Side-chain replacements in a nanobody against an Enterococcus faecalis thioredoxin family protein

The target was a thioredoxin family protein from Enterococcus faecalis, possibly a single domain of it: MNTFTETNLDTALANTEQPKIIYFSKEGCPDCDKMNQFLTENETMLTYPVQKIELTKEKNQTKLIQLLSQHNIKTVPSFLLIKNQKRQKVELKKTKNSIQFLRLNQD

The starting nanobody, numbered sequentially along its chain, was: QVQLVESGGGLVQAGGSLRLSCAASGSSSFLLDMGWYRQAPGKQRELVAAINVLDTPTYADSVKGRFTLSRDNAKNTVYLQMNSLKPEDTAVYYCNVDLDGNYWGQGTQVTVSS

Predicted starting complex, target first:
């Protein structure tokens, strides 16, 4: 069963054996409030485990800033897929029965 | 597309204060990084203050202790409180965000007379 849970960055990056989503959220961001509610209400439709990093609670700020910069993450809410030892910025899309995470089309 | 709306510039005597604001509109996403730059006549545009994803501000040495940058997360708006203004602070102040390219405001003139 794929779950929506909150964790810290070190824990999220330590277990890469299975694919998962790292979701960056910031308290005070209205779209993040909506996304948090949406993910909570639709947990059973997740196609990957989703681990939320709350930016205001993250203790390892240097590592957080480096990760966001490395993947050109400049807005929240944002999602990073970890799969096959690769990290890739993705977007959430809801279908009728599932929540999907799709690559951003880039030239 | 992001539109940046700047306000708060003007003419003030040395030792006075001004508060600049920059509101980002036309975006559904919360912007993580925003900043202020300034350009005086005959000089290159220089960073004044920027605020990062953790709401931590960074200041140019020339304004440190006199200027305070803050953010209203709900409005995607940053404020630059400028205190103890000096004639050398006279410049056009520009708001900037870096997303899929650099977005700049039109600039707001700050003039500090002695």
């Amino acid at each position: 069963m794929n779950t929506f849970t909150e964790t810290n960055l070190d824990t999220a990056l330590a277990n890469t054996e299975q694919p998962k989503i790292i979701y960056f959220s910031k308290e005070g961001c209205p779209d993040c409030d909506k996304m948090n509610q949406f993910l909570t209400e639709n947990e059973t439709m997740l196609t990957y485990p989703v681990q939320k990093i709350e930016l205001t609670k993250e203790k390892n700020q240097t590592k957080l800033i480096q990760l966001l910069s490395q993947h050109n993450i400049k807005t929240v809410p944002s999602f990073l897929l970890i799969k096959n030892q690769k990290r890739q910025k993705v977007e959430l899309k809801k279908t009728k029965n599932s929540i999907q995470f799709l690559r951003l089309n880039q030239d | 597309q992001v539109q940046l709306v700047e306000s708060g510039g003007g003419l003030v005597q040395a030792g006075g204060s001004l508060r600049l604001s920059c509101a980002a509109s036309g975006s559904s996403s919360f912007l993580l990084d925003m900043g202020w730059y300034r350009q005086a006549p005959g000089k290159q545009r220089e960073l004044v203050a920027a605020i990062n994803v953790l709401d931590t501000p960074t200041y140019a040495d020339s304004v440190k202790g006199r200027f305070t940058l803050s953010r209203d997360n709900a409005k995607n708006t940053v404020y630059l409180q400028m205190n103890s203004l000096k004639p050398e602070d006279t410049a056009v102040y520009y708001c900037n965000v870096d997303l899929d390219g650099n977005y700049w405001g039109q600039g707001t003139q700050v003039t500090v007379s002695s």

All structures and effects described here are predictions from a structural model, plausible but never verified by measurement.

In trial 1, the binder with L31I and L54F was predicted to be a stronger hit than the starting design. In CDR2, L54 had rested against the target's helical residues Q61 and I65, and phenylalanine kept both while also reaching L64. In CDR1, I31 only grazed the target's K74 and T75, as leucine had. Wider coverage of a nonpolar patch by the ring was a plausible explanation, although neither replacement was tested alone. Both were carried forward as the current lead.

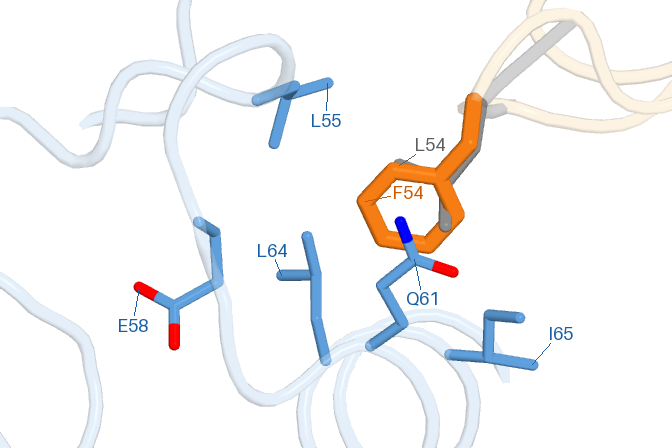
L54F beside the target's Q61, L64 and I65, with the old side chain in gray, the new one in orange and target residues in blue. In every panel, a dashed line is a polar contact in that particular model; the text goes by what most predictions agree on, which may be fewer bonds.

In trial 2, the computed verdict on G101P was greatly reduced binding. Neither residue at this CDR3 position stayed in contact with the target. Elsewhere, the binder's D98 lost its salt bridge to target K74, and its L32 gained contact with target L55. Proline restricts the backbone far more than glycine, so it may have acted indirectly by reshaping the loop.

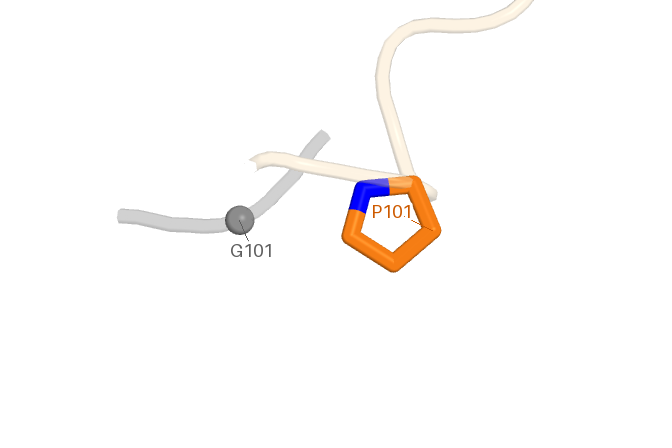
G101P, with the old binder laid onto the new pose and no target residue near enough to draw.

Against the current lead, F30E in trial 3 was predicted to leave a much poorer binder. F30, in CDR1, had nestled against the target's K26, C29 and V76, with a hydrogen bond between its backbone and that of V76. Glutamate kept that bond and added a salt bridge to K26, but gave up the packing against V76. The ion pair apparently could not repay the cost of putting a charge where a hydrophobic ring had been.

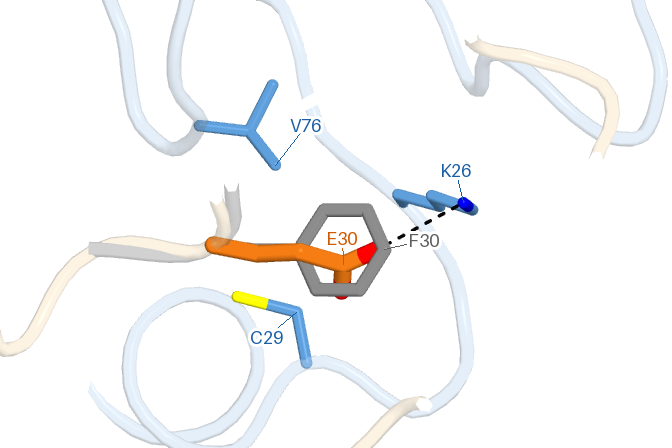
F30E with the target's K26, C29 and V76.

Trial 4 combined S28R and I31T in CDR1 and gave a large loss in predicted affinity. Arginine replaced serine's hydrogen bond to target D31 with only a glancing contact, despite its complementary charge. Threonine stayed at the fringe of the target's K74 and T75. These small changes did not readily explain so large a drop, and neither replacement could be singled out.

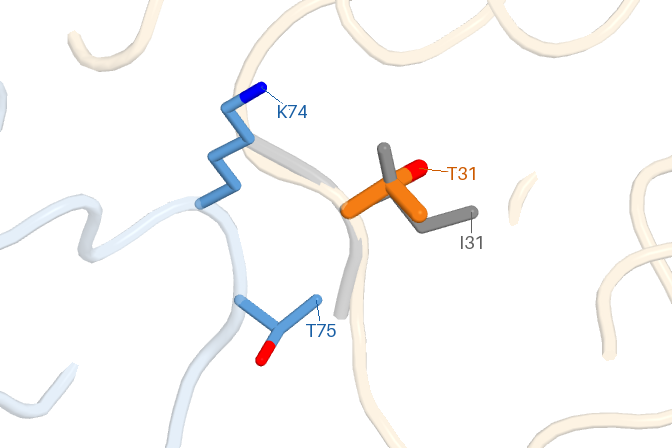
I31T near the target's K74 and T75.

In trial 5, S28Y pushed modelled binding essentially nowhere. Tyrosine lost the hydrogen bond to target D31 and found no lasting contact in its place. That bond therefore seemed dispensable, as exposed hydrogen bonds often are when water can substitute. The current lead kept S28.

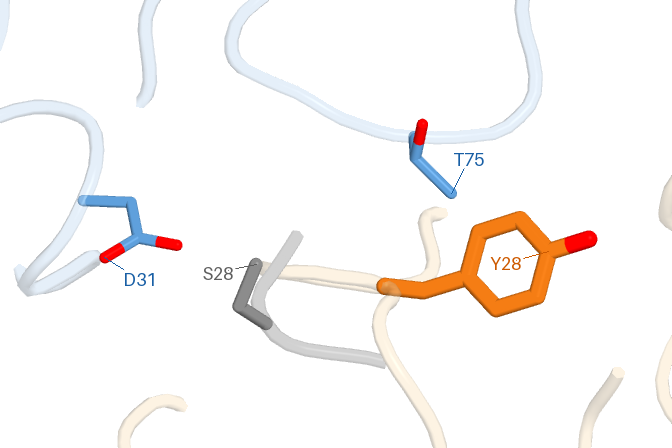
S28Y with the target's D31 and T75.

The L99V replacement in trial 6 was predicted to leave affinity about the same. This CDR3 residue exchanged a backbone hydrogen bond to target K74 for packing against neighboring T75. A smaller aliphatic side chain seemed acceptable, but it offered no advantage and was not kept.

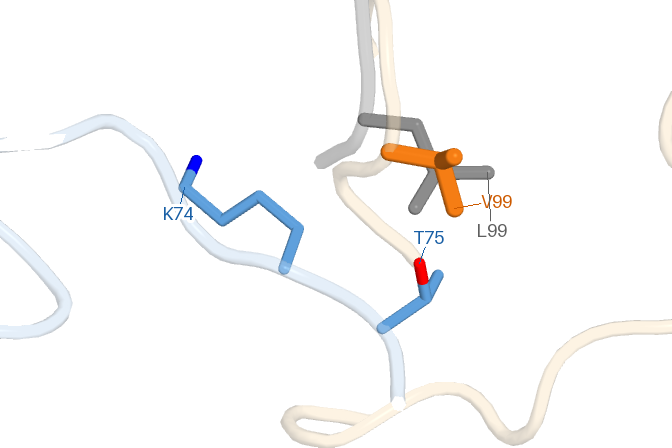
L99V beside the target's K74 and T75.

In trial 7, the binder with F30R and V53L was modelled as a far weaker hit than the current lead. R30 still touched the target's C29 and V76 and kept the backbone bond, but brought a positive charge close to target K26. In CDR2, position 53 went from touching target L55 to touching L64 and I65, with a backbone hydrogen bond to K26. Charge repulsion was a reasonable suspect, though this pair alone could not establish it.

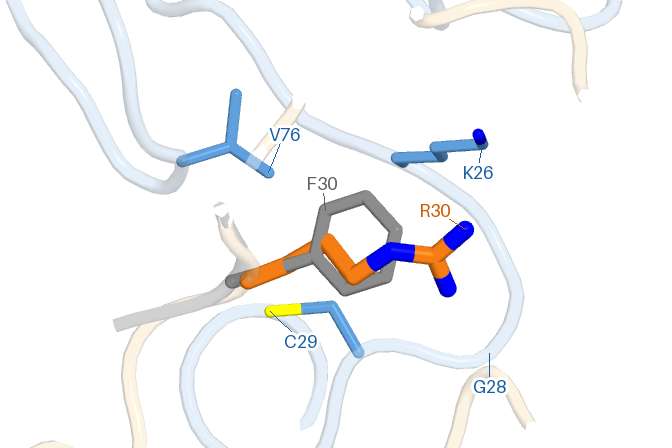
F30R with the target's K26, G28, C29 and V76.

The predicted verdict on D98S, in trial 8, was roughly unchanged binding. Serine gave up the salt bridge to target K74 and merely brushed that lysine. The bridge evidently contributed little, which also suggested that its loss alone had not caused the drop with G101P. D98 stayed.

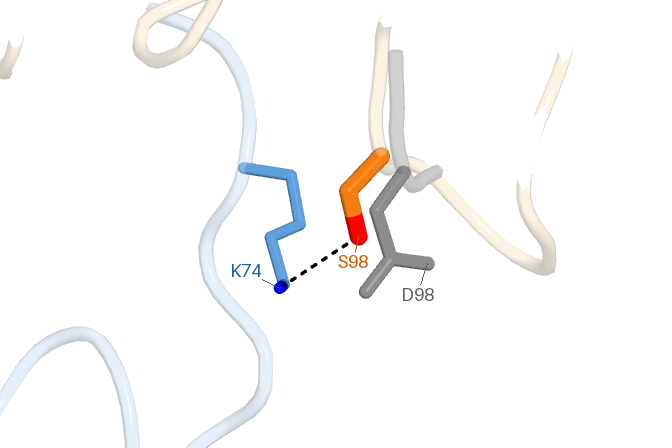
D98S beside the target's K74.

Trial 9 tested V53L alone, which was predicted to make a better binder than the current lead. Valine had touched only the target's L55, whereas the longer leucine also reached L64 and I65, probably filling this hydrophobic patch more completely. The binder's S29 also gained hydrogen bonds to target D31, and in the framework N73 came against target K26 while R71 moved away from it. V53L joined the current lead, and the result pointed to F30R as the liability in trial 7.

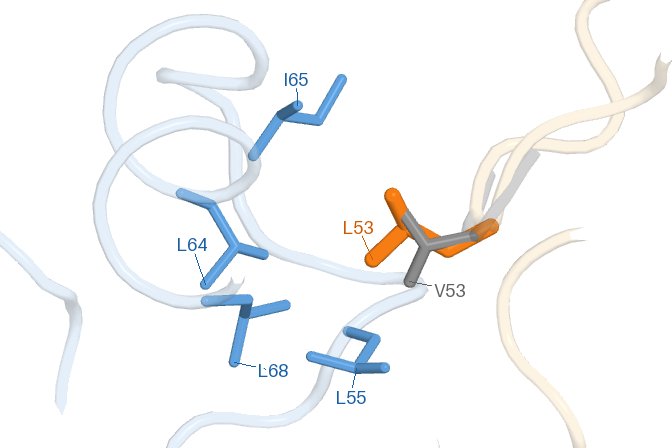
V53L among the target's L55, L64, I65 and L68.

The variant in trial 10, S29I with F54H, showed a large loss in computed affinity. I29 still lay against target T75 but lost serine's hydrogen bonds to D31. H54 hydrogen-bonded to target Q61 and touched T56, abandoning L64 and I65, while the binder's L53 lost contact with target L55. A polar ring probably suited that patch poorly, but bulk at position 29 may also have mattered.

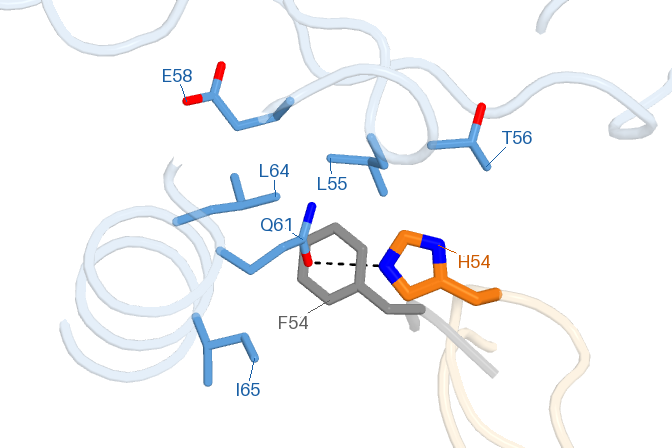
F54H with the target's T56, Q61, L64 and I65.

In trial 11, L99F pushed predicted binding downward. The backbone hydrogen bond to target K74 disappeared, and the ring made no persistent contact. Valine had lost the same bond without penalty while touching target T75, so the likelier problem was that the bulky ring could not settle against this loop.

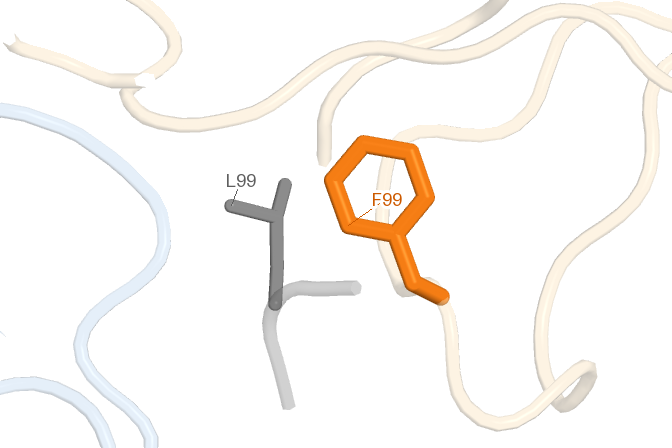
L99F, with the old binder laid onto the new pose and no target residue within drawing range.

Together, F30R and D98N in trial 12 were predicted to compromise affinity. R30 again placed like charges together at target K26, and the binder's R71 drew near that lysine too. N98 made a hydrogen bond to target K74 in place of the salt bridge. Since serine had been tolerated at position 98, arginine at position 30 was the more probable cause, though it was not isolated.

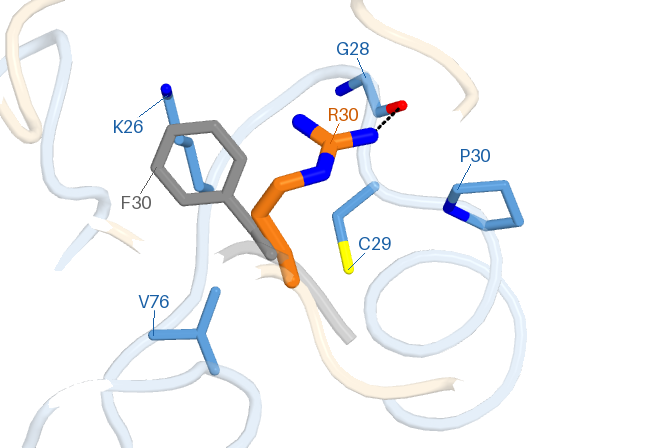
F30R with the target's K26, C29, P30 and V76.

In trial 13, the binder with F54I and D98W was expected to be a much weaker hit than the current lead. I54 touched the target's L55 and Q61 but no longer reached L64 or I65. W98 leaned on target K74 without a salt bridge, and the binder's S28 and S29 lost their hydrogen bonds to target D31. Either replacement could have contributed.

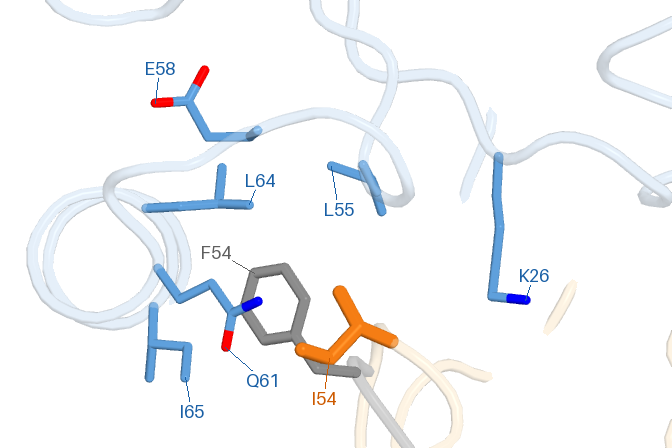
F54I with the target's L55, Q61, L64 and I65.

The computed verdict on D98W alone, in trial 14, was reduced binding. The same changes appeared at the target's K74 and D31. Because the salt bridge had seemed dispensable, tryptophan's bulk was the likelier cause, perhaps by shifting the binder. The drop was smaller than in trial 13, implying that F54I had added damage and that hydrophobicity at position 54 was not enough without the right reach.

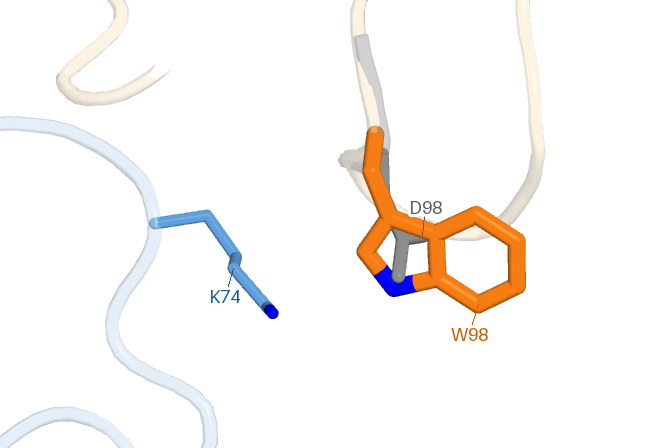
D98W beside the target's K74.

Against the current lead, L53T in trial 15 was predicted to give a poorer binder. Threonine kept contact with target L55 and made a backbone hydrogen bond to K26, but fell short of L64 and I65. This mirrored trial 9: short, branched side chains seemed to leave uncovered a nonpolar surface that leucine could bury.

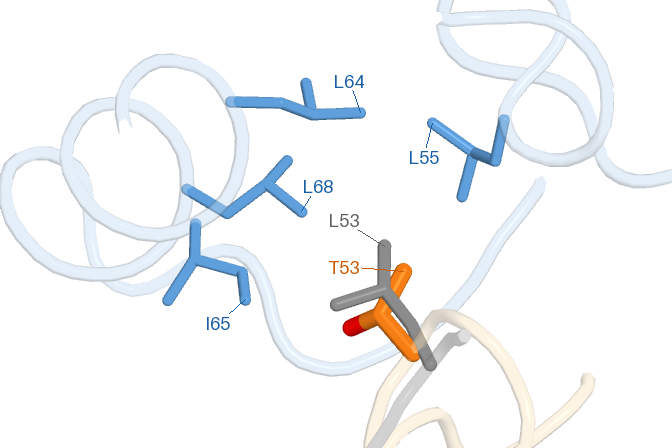
L53T among the target's L55, L64, I65 and L68.

Trial 16, S29G, brought a gain in predicted affinity. Serine had hydrogen-bonded to target D31 and rested against T75, whereas glycine only skimmed D31, T75 and V76. The binder's S28 also lost its bond to D31, and R71 returned toward target K26. The contacts did not explain the gain, though glycine may have let CDR1 adopt a less strained shape. S29G entered the current lead, showing that the D31 bonds were not required in the model.

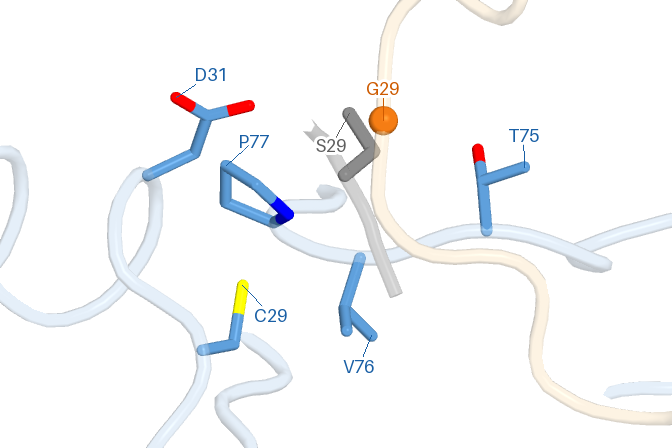
S29G near the target's D31, T75 and V76.

In trial 17, L32K pushed modelled binding sharply downward. L32, in CDR1, had fitted against the target's K74, T75 and V76. Lysine kept the backbone hydrogen bond and contact with K74 and touched L68, but lost T75 and V76, while the binder's L53 lost target L64. As at position 30, a charge seemed ill suited to a site built on nonpolar packing.

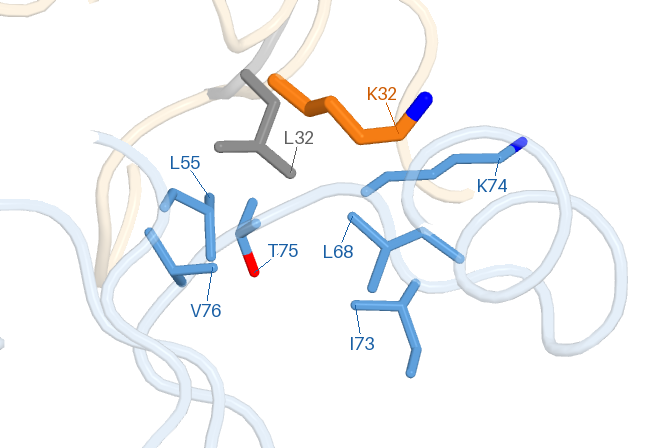
L32K with the target's L68, K74, T75 and V76.

The L99M replacement in trial 18 was predicted to make little difference to affinity. In the current lead L99 lay against target K74, and methionine moved that contact to T75. Like valine, it appeared to be an adequate nonaromatic substitute, and it was not adopted.

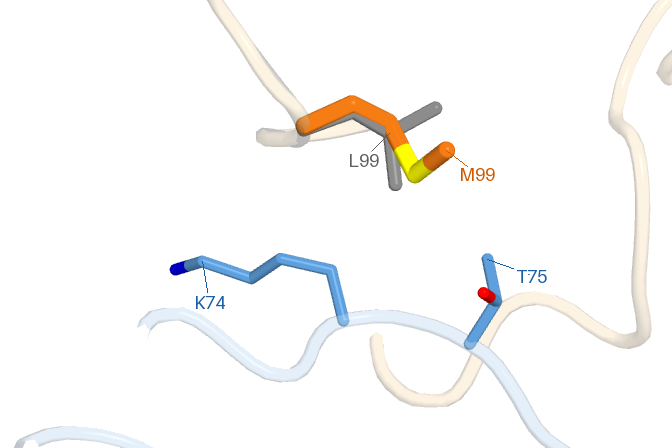
L99M beside the target's K74 and T75.

In trial 19, the binder with I31S and F54N was predicted to be a far weaker hit than the current lead. The model could not place this variant reliably, so its contacts could not be interpreted. Removing the ring that had covered the target's Q61, L64 and I65 was a plausible cause, but a small polar residue at binder position 31 might also have contributed.

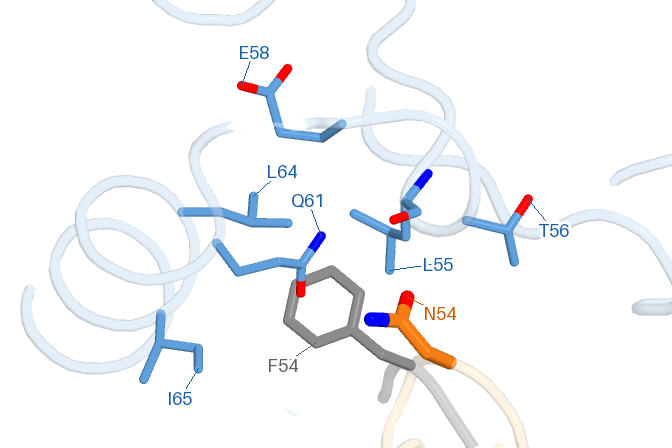
F54N with the target's Q61, L64 and I65.

The best design came from trial 16 and carried S29G, L31I, V53L and L54F. It was predicted to bind far better than the starting nanobody, with a confidently modelled interface. Its sequence was: QVQLVESGGGLVQAGGSLRLSCAASGSSGFILDMGWYRQAPGKQRELVAAINLFDTPTYADSVKGRFTLSRDNAKNTVYLQMNSLKPEDTAVYYCNVDLDGNYWGQGTQVTVSS

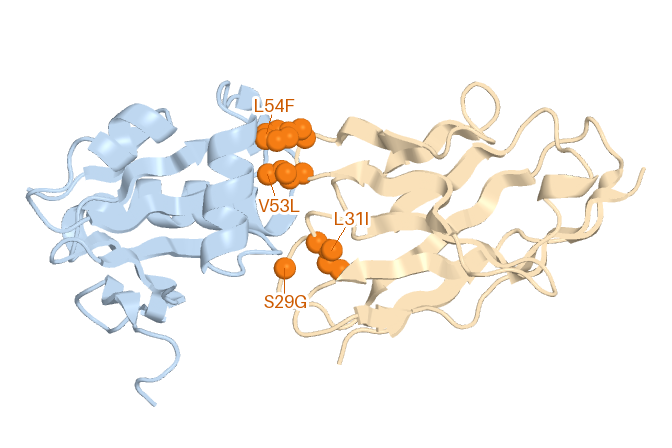
The whole final complex, with the target in pale blue, the binder in pale orange and the side chains that differ from the start as orange spheres.

The predictions favored hydrophobic coverage of two areas of this target. In CDR1, F30 and L32 lay against the target's C29 and its K74 to V76 loop, anchored by backbone hydrogen bonds, and every variant with a charge at either position fared worse. In CDR2, the preferred residues were leucine at 53 and phenylalanine at 54, both reaching the target's L64 and I65, while shorter or more polar alternatives accompanied losses. The binder's D55 paired with target K26 but was never varied.

Around that core, the predictions favored glycine at binder position 29 and keeping I31, although the latter was never tested alone. Position 98 accepted aspartate or serine, and position 99 accepted leucine, valine or methionine. The choices to avoid were bulky aromatics at 98 and 99, proline at 101, and any exchange of core hydrophobic packing for a salt bridge or hydrogen bond.